Editing a minibinder against arsenate reductase

The target was arsenate reductase from Roseobacteraceae.

Target sequence: MILYGLKNCDTCRAARKALKDIEFVDVREDGMPADVLDAALARFGKALLNTRSTTWRGLDEAERARPERDLLVVHPTLMKRPLIADGDEMHLGWGKDVQAALDV

Starting binder: GLEDFRRLRARLLEIARAAERGEYPPPYDAIDALESAFDNYEDFSDDLAAVIADRLIAVERLARAGRPREARRLLERELPPDDPEIARALQ

Backbone model:
Amino acid sequence: MILYGLKNCDTCRAARKALKDIEFVDVREDGMPADVLDAALARFGKALLNTRSTTWRGLDEAERARPERDLLVVHPTLMKRPLIADGDEMHLGWGKDVQAALDV
Amino acid sequence: GLEDFRRLRARLLEIARAAERGEYPPPYDAIDALESAFDNYEDFSDDLAAVIADRLIAVERLARAGRPREARRLLERELPPDDPEIARALQ
């Protein structure tokens, strides 16, 4: 089980504390592995992209029109956090449904 | 609601004050913390989220320029607890 997120994200910290021995990848520092990003996009589509963020609000129209994969490679903070991969399963966010699925 | 906004505002100010104290050195400066704290409030309407995000852009620019005290002062001015535009968006 691997948690993809940001070191300074409060929600990512809460998830790591609850899941204790989970491996953590900081997507800004270490990058998102291409296969994990592709799998996340296949499962979540546009839901993976945080269009409410200050990063998104700072993009011009030409940048916003780029494919989501390209945007997430260049701007890791556009990815909703945490992304939790467990074998073939993926979970996005830290809502009640994700916490219940992970027995937290 | 208004309590969610006040909680977010308090957390953003806490981050900004920590940045003034040098607690967010590169590469993980205060920008990631500010943006991530805002992202956690997904329950805001699109209109309210846009208002807050637009105001935070200028705060983040000051923090990125190595001006954390000015960023904190701007945050206090841009997100007052009784701002009329924010109050309307919460209704």
């Amino acid at each position: 089980m691997i948690l993809y997120g940001l070191k300074n994200c409060d929600t990512c910290r809460a998830a790591r504390k609850a899941l204790k021995d989970i491996e953590f990848v900081d997507v800004r520092e270490d990058g998102m592995p291409a296969d994990v990003l592709d799998a996340a996009l296949a499962r979540f589509g546009k839901a993976l992209l945080n269009t409410r963020s200050t990063t998104w609000r700072g993009l011009d129209e030409a940048e916003r029109a780029r494919p989501e994969r390209d945007l997430l490679v260049v701007h890791p903070t556009l990815m909703k956090r945490p992304l939790i991969a467990d074998g073939d399963e993926m979970h996005l966010g830290w809502g009640k449904d994700v916490q219940a699925a992970l027995d937290v | 609601g208004l309590e969610d906004f006040r909680r977010l505002r308090a957390r953003l100010l806490e981050i900004a004050r920590a940045a003034e104290r040098g607690e967010y050195p590169p590469p993980y400066d205060a920008i990631d913390a500010l943006e991530s704290a805002f992202d956690n409030y997904e329950d805001f309407s699109d209109d309210l989220a846009a208002v807050i995000a637009d105001r935070l852009i200028a705060v983040e620019r000051l923090a990125r320029a190595g001006r954390p005290r000015e960023a904190r002062r701007l945050l206090e001015r841009e997100l007052p607890p009784d701002d009329p535009e924010i109050a309307r968006a919460l209704q």

All structures and all effects of sequence changes were predicted by a model, and none was measured.

Predicted binding after D39->P was worse than that of the starting binder, which served as the reference. In the binder's second helix, D39 had made a hydrogen bond to target N50 and a salt bridge with target R81. Proline can do neither and tends to distort helices. Either effect could explain the loss, but the new complex was too uncertain to inspect.

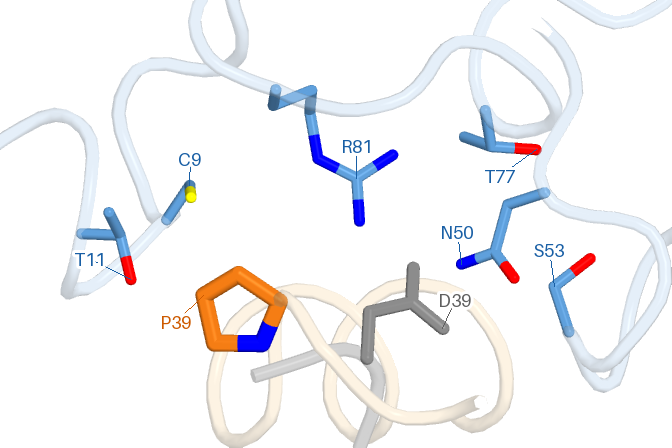
Binder edit D39->P near target N50 and R81, with the old side chain in gray, the new one in orange and target residues in blue. Throughout, dashed lines are the polar contacts of just the one model drawn; the text counts only contacts that most of the models share.

Per the model, D32->L + A53->Q probably impaired recognition of the target severely. Binder D32, in helix 2, had rested against target L6 and paired with target R28, while binder A53, in helix 3, had fitted against target T54 and R57. This design could not be placed reliably. Losing the charge or crowding the alanine's site may have been responsible.

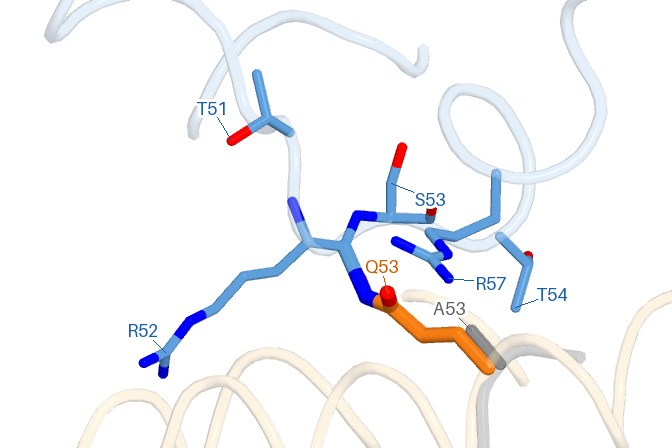
Binder edit A53->Q with target residues including T54 and R57.

As a variant of the reference, F44->W + L56->Y was predicted to be a far weaker binder. F44, in the binder loop between helices 2 and 3, had hydrogen-bonded to target R52 through its backbone, and L56 in helix 3 had lain against target T54. No dependable complex emerged. Both replacements are larger, so poor fit was plausible at either position.

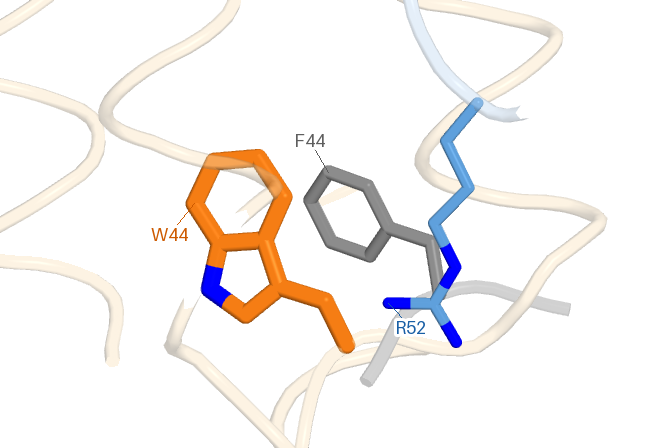
Binder edit F44->W with target R52.

Binding after F44->S + E60->H was computed to be far worse than that of the reference. Serine removed the ring from the loop that held target R52, and histidine replaced a helix 3 glutamate that had touched and hydrogen-bonded to target T54. The binder's position became uncertain, and this design alone could not separate the two effects.

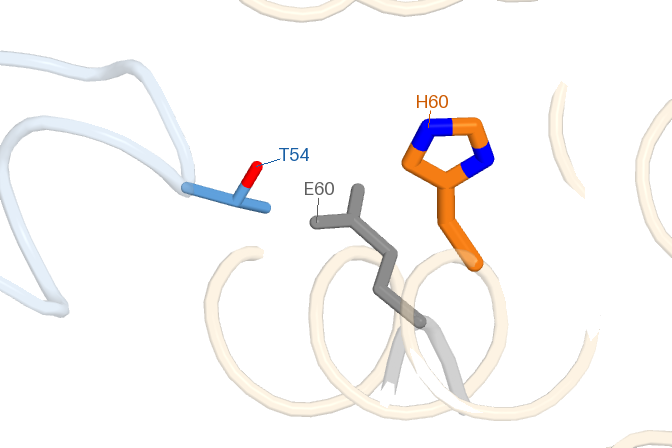
Binder edit E60->H with target T54, the variant overlaid on the reference's pose.

The model indicated that A53->T + L56->T probably did great harm to recognition. Both helix 3 residues had sat against target T54, with A53 also meeting target R57. Threonine branches close to the backbone and suits a helix less well than alanine or leucine, so it may have disturbed this surface. There was no trustworthy complex in which to check.

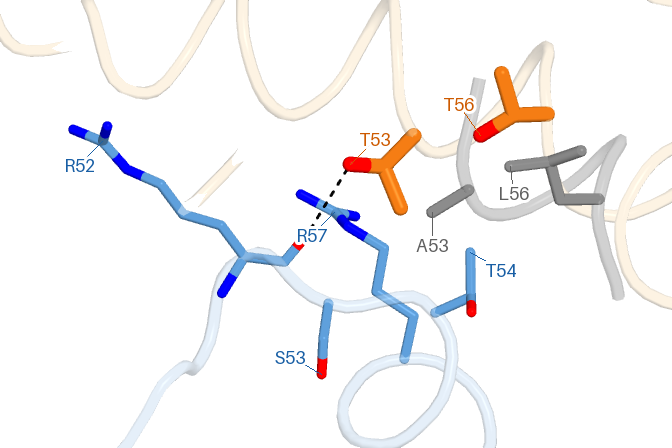
Binder edits A53->T + L56->T with target R52, S53, T54 and R57.

The A19->N variant was a stronger predicted binder than the reference. Position 19 lay in binder helix 1, and neither alanine nor asparagine kept a consistent contact with the target, so the contacts did not explain the gain. This design became the reference.

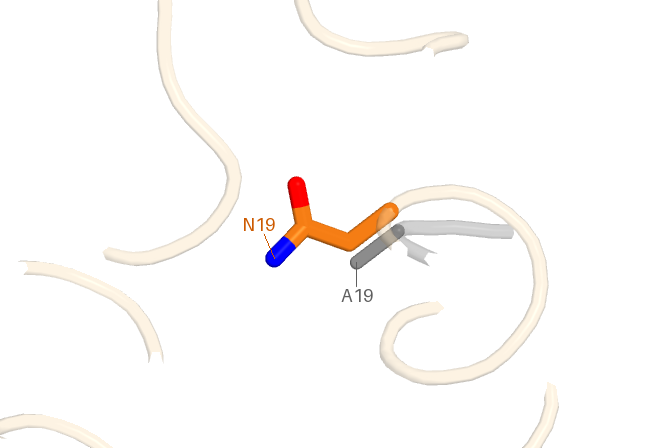
Binder edit A19->N, with no target residue near enough to draw.

Modelled binding after N19->F + A89->L was better than that of the new reference. Neither position, in helices 1 and 5 respectively, steadily engaged the target before or after. Elsewhere, binder D29 traded a backbone hydrogen bond to target N8 for a side-chain one, and binder I57 came to rest on target T54. The benefit was presumably indirect and could not be assigned to either edit. Both were carried forward.

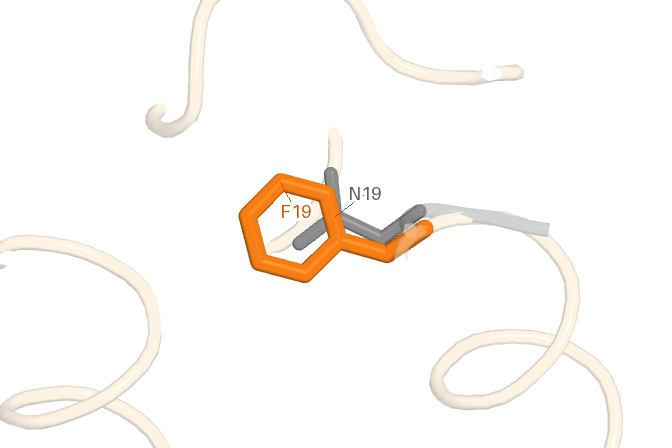
Binder edit N19->F, with no target residue within drawing range.

According to the model, R11->H + N40->T probably weakened recognition greatly. In binder helix 1, R11 had formed a salt bridge with target D10, despite lying near the like-charged target R13. Histidine offered D10 only a hydrogen bond. In helix 2, N40 had hydrogen-bonded to target T11, which threonine merely grazed. Binder D29 gained packing against target N8, but binder D32 and I57 lost theirs against target R28 and T54, respectively. The lost charge pair was one plausible cause among several.

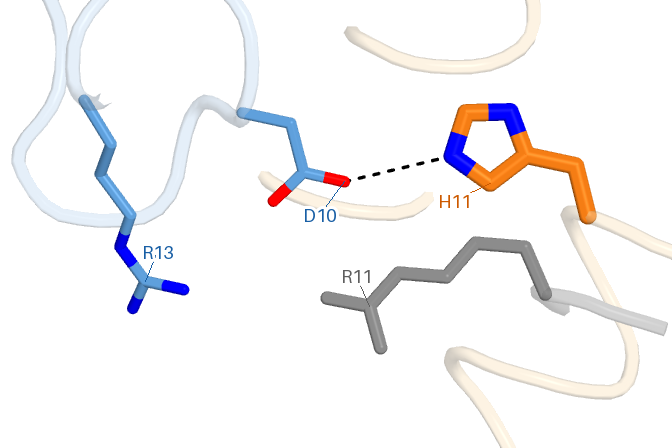
Binder edit R11->H with target D10 and R13.

The D54->W design was expected to be a much weaker binder than the reference. D54, in binder helix 3, had formed a salt bridge with target R57. The model found no convincing placement with the bulky, neutral tryptophan, which suggested that this site preferred a small acidic side chain.

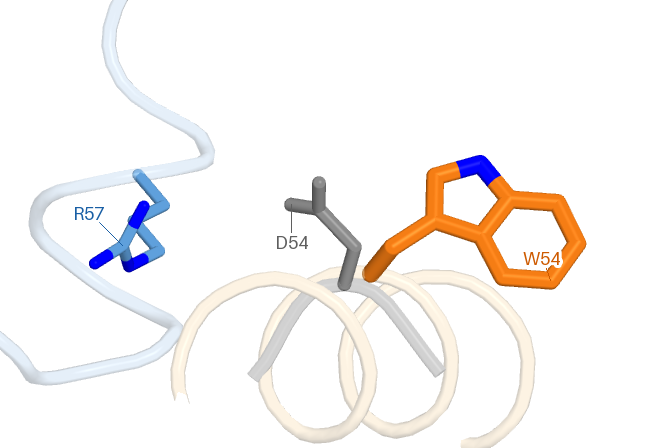
Binder edit D54->W with target R57.

Predicted binding after F38->T + A50->D fell far below that of the reference. F38 in helix 2 had leaned on target T54, whereas threonine made no lasting contact. In helix 3, A50 had only brushed target R57, and aspartate now lay against it in a salt bridge, but binder D54 lost its own bridge to that arginine. Binder A49 gained packing against target R52, while hydrogen bonds from binder E35 to the target T54 backbone and from the binder S45 backbone to target R52 disappeared. The new charge pair seemed only to replace an old one, leaving little to offset the losses.

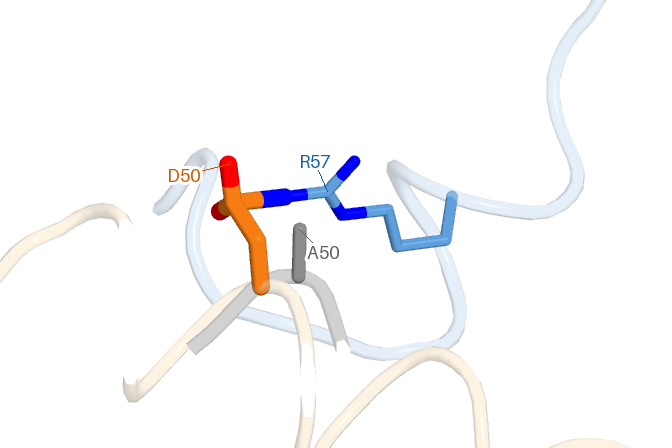
Binder edit A50->D with target R57.

Per the model, P25->A + N40->Q probably enhanced recognition of the target. Binder loop position 25 had no regular target contact with either residue. Glutamine at 40 gave up the hydrogen bond to target T11 and only skimmed target D10 and T11. The contacts did not account for the gain, though they suggested that this hydrogen bond was dispensable. Both edits entered the reference.

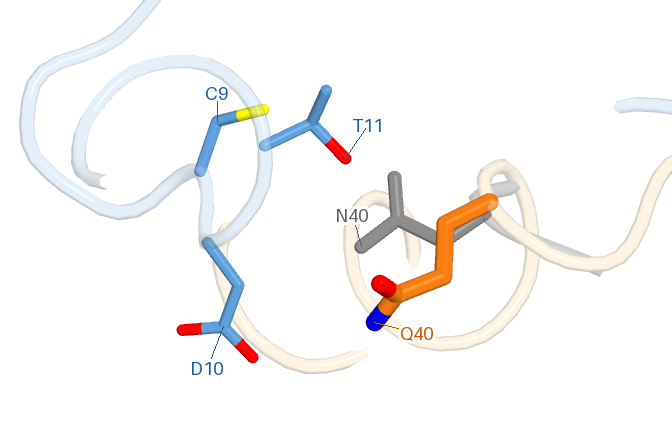
Binder edit N40->Q with target C9, D10 and T11.

As a variant of that reference, D32->Y + F44->Y was a far weaker binder in the prediction. Tyrosine at 32 hydrogen-bonded to target R28 and lay against it and target T77, but lacked the aspartate's salt bridge and its contact with target L6. Tyrosine at 44 kept the backbone hydrogen bond to target R52, although neighbouring binder S45 lost its own. Neutral contacts may have been a poor substitute for the charge at 32, but neither edit was tested alone.

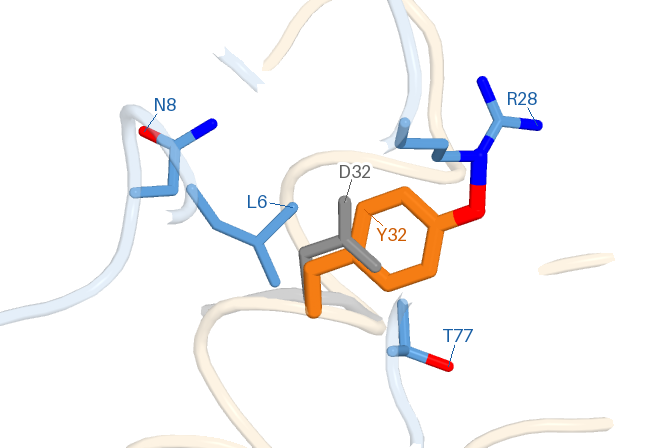
Binder edit D32->Y with target L6, N8, R28 and T77.

Computed binding after A49->D was worse than that of the reference. A49 in helix 3 had made only glancing contact with target R52, and aspartate formed a salt bridge with it. That arginine's hydrogen bonds shifted from the backbones of binder E42 and F44 to those of D39 and Y41, and binder E35 lost a hydrogen bond to target T77. The added charge apparently drew the arginine out of a more favorable arrangement.

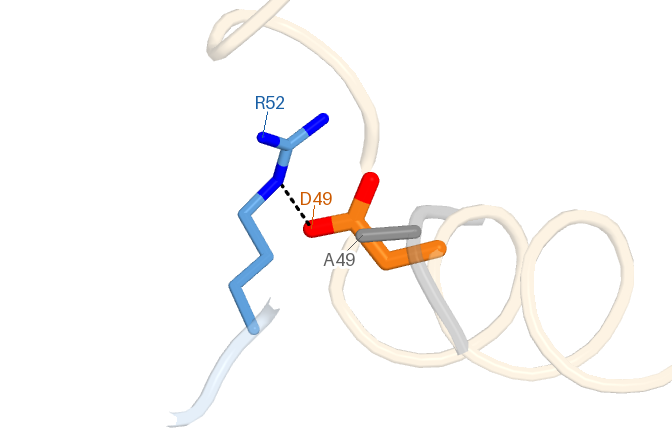
Binder edit A49->D with target R52.

In the model, A33->Q + A49->W probably impaired recognition by a wide margin. These alanines, in binder helices 2 and 3, had lightly touched target N8 and R52, respectively. There may have been too little room for a larger side chain at one or both sites, but the predicted complex was too unreliable to show it.

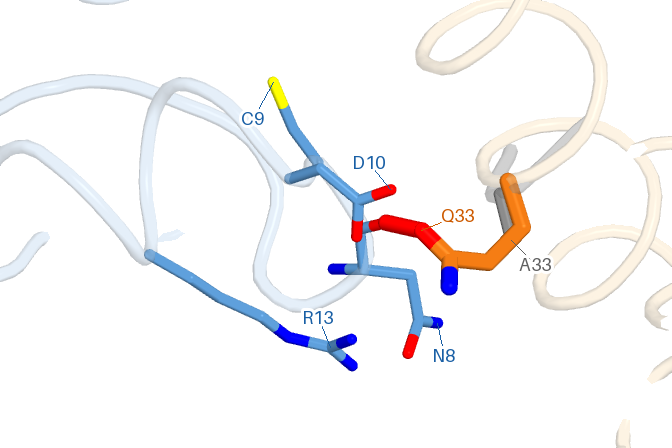
Binder edit A33->Q with target N8, C9, D10 and R13.

On its own, E60->H gave a binder predicted to be about as effective as the reference. Histidine still lay against target T54 but lost the glutamate's hydrogen bond. Binder E35 gained a hydrogen bond to target S53 and exchanged those to the target T54 and T77 side chains for packing, while binder D29 lost its bond to target N8. This tolerance pointed to F44->S, or the combination, as the cause of the earlier loss with F44->S + E60->H, although the reference had since changed. The edit was not kept.

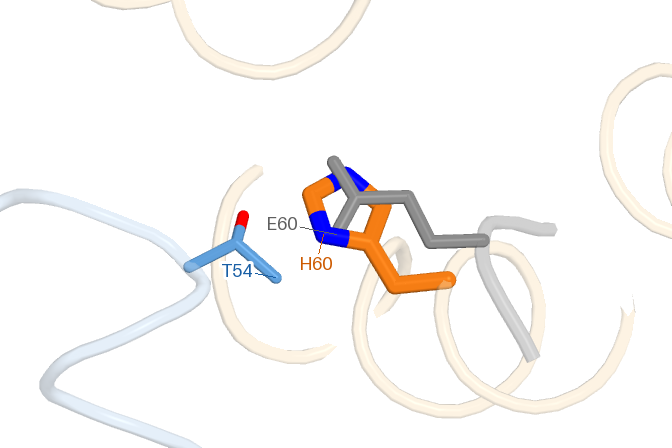
Binder edit E60->H with target T54.

Binding after D32->N + D46->Q was predicted to be far worse than that of the reference. Asparagine at 32 stayed against target L6 but reduced the salt bridge with target R28 to a hydrogen bond. D46 in helix 3 had paired with target R52, whereas glutamine held no stable contact. Hydrogen bonds from binder E35 to target T77 and from the binder S45 backbone to target R52 also went. Both edits replaced acids with neutral amides, suggesting that at least one of the charges mattered.

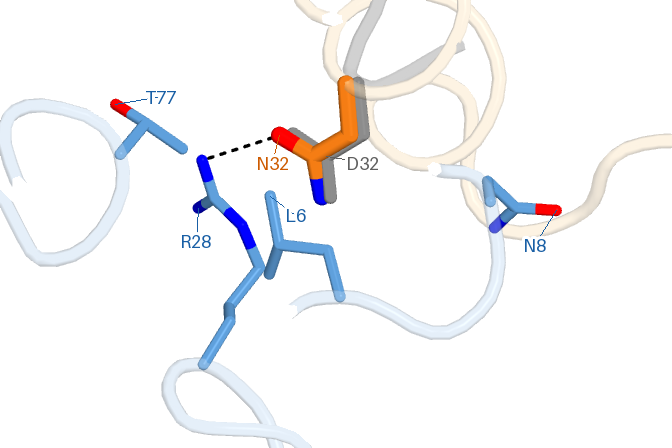
Binder edit D32->N with target L6, N8, R28 and T77.

The best design overall carried A19->F + P25->A + N40->Q + A89->L. It was predicted to bind far better than the starting binder, with a confidently modelled interface.

Final binder: GLEDFRRLRARLLEIARAFERGEYAPPYDAIDALESAFDQYEDFSDDLAAVIADRLIAVERLARAGRPREARRLLERELPPDDPEIARLLQ

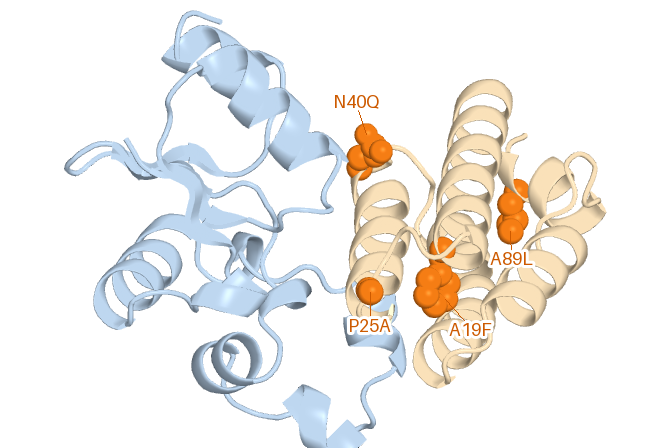
The whole final complex, with the target in pale blue, the binder in pale orange and side chains that differ from the start as orange spheres.

The predictions favored an acidic binder face matched to the target's arginines: binder D32 with target R28, D39 with R81, D46 with R52 and D54 with R57. Every design that replaced one of these aspartates fared worse, though only D39 and D54 were edited alone. Binder R11 and D29 added salt bridges to target D10 and K7. Binder E35 and S36, never edited, supplied hydrogen bonds around target T54 and T55 and to target R81, respectively, and the backbone of binder E42, F44 and S45 held target R52.

Around target T54 and R57, the predictions favored keeping the binder's small A53 and hydrophobic F38, L56 and I57, although I57 was untested and the others were changed only in paired edits. Binder position 60 accepted glutamate or histidine. The changes to avoid were proline at 39, loss of the paired charges, extra acids at 49 or 50 beside arginines that already had partners and, less certainly, replacing F44 or enlarging the interface alanines. The predicted gains all came from edits outside the interface or at its edge that left its salt bridges in place.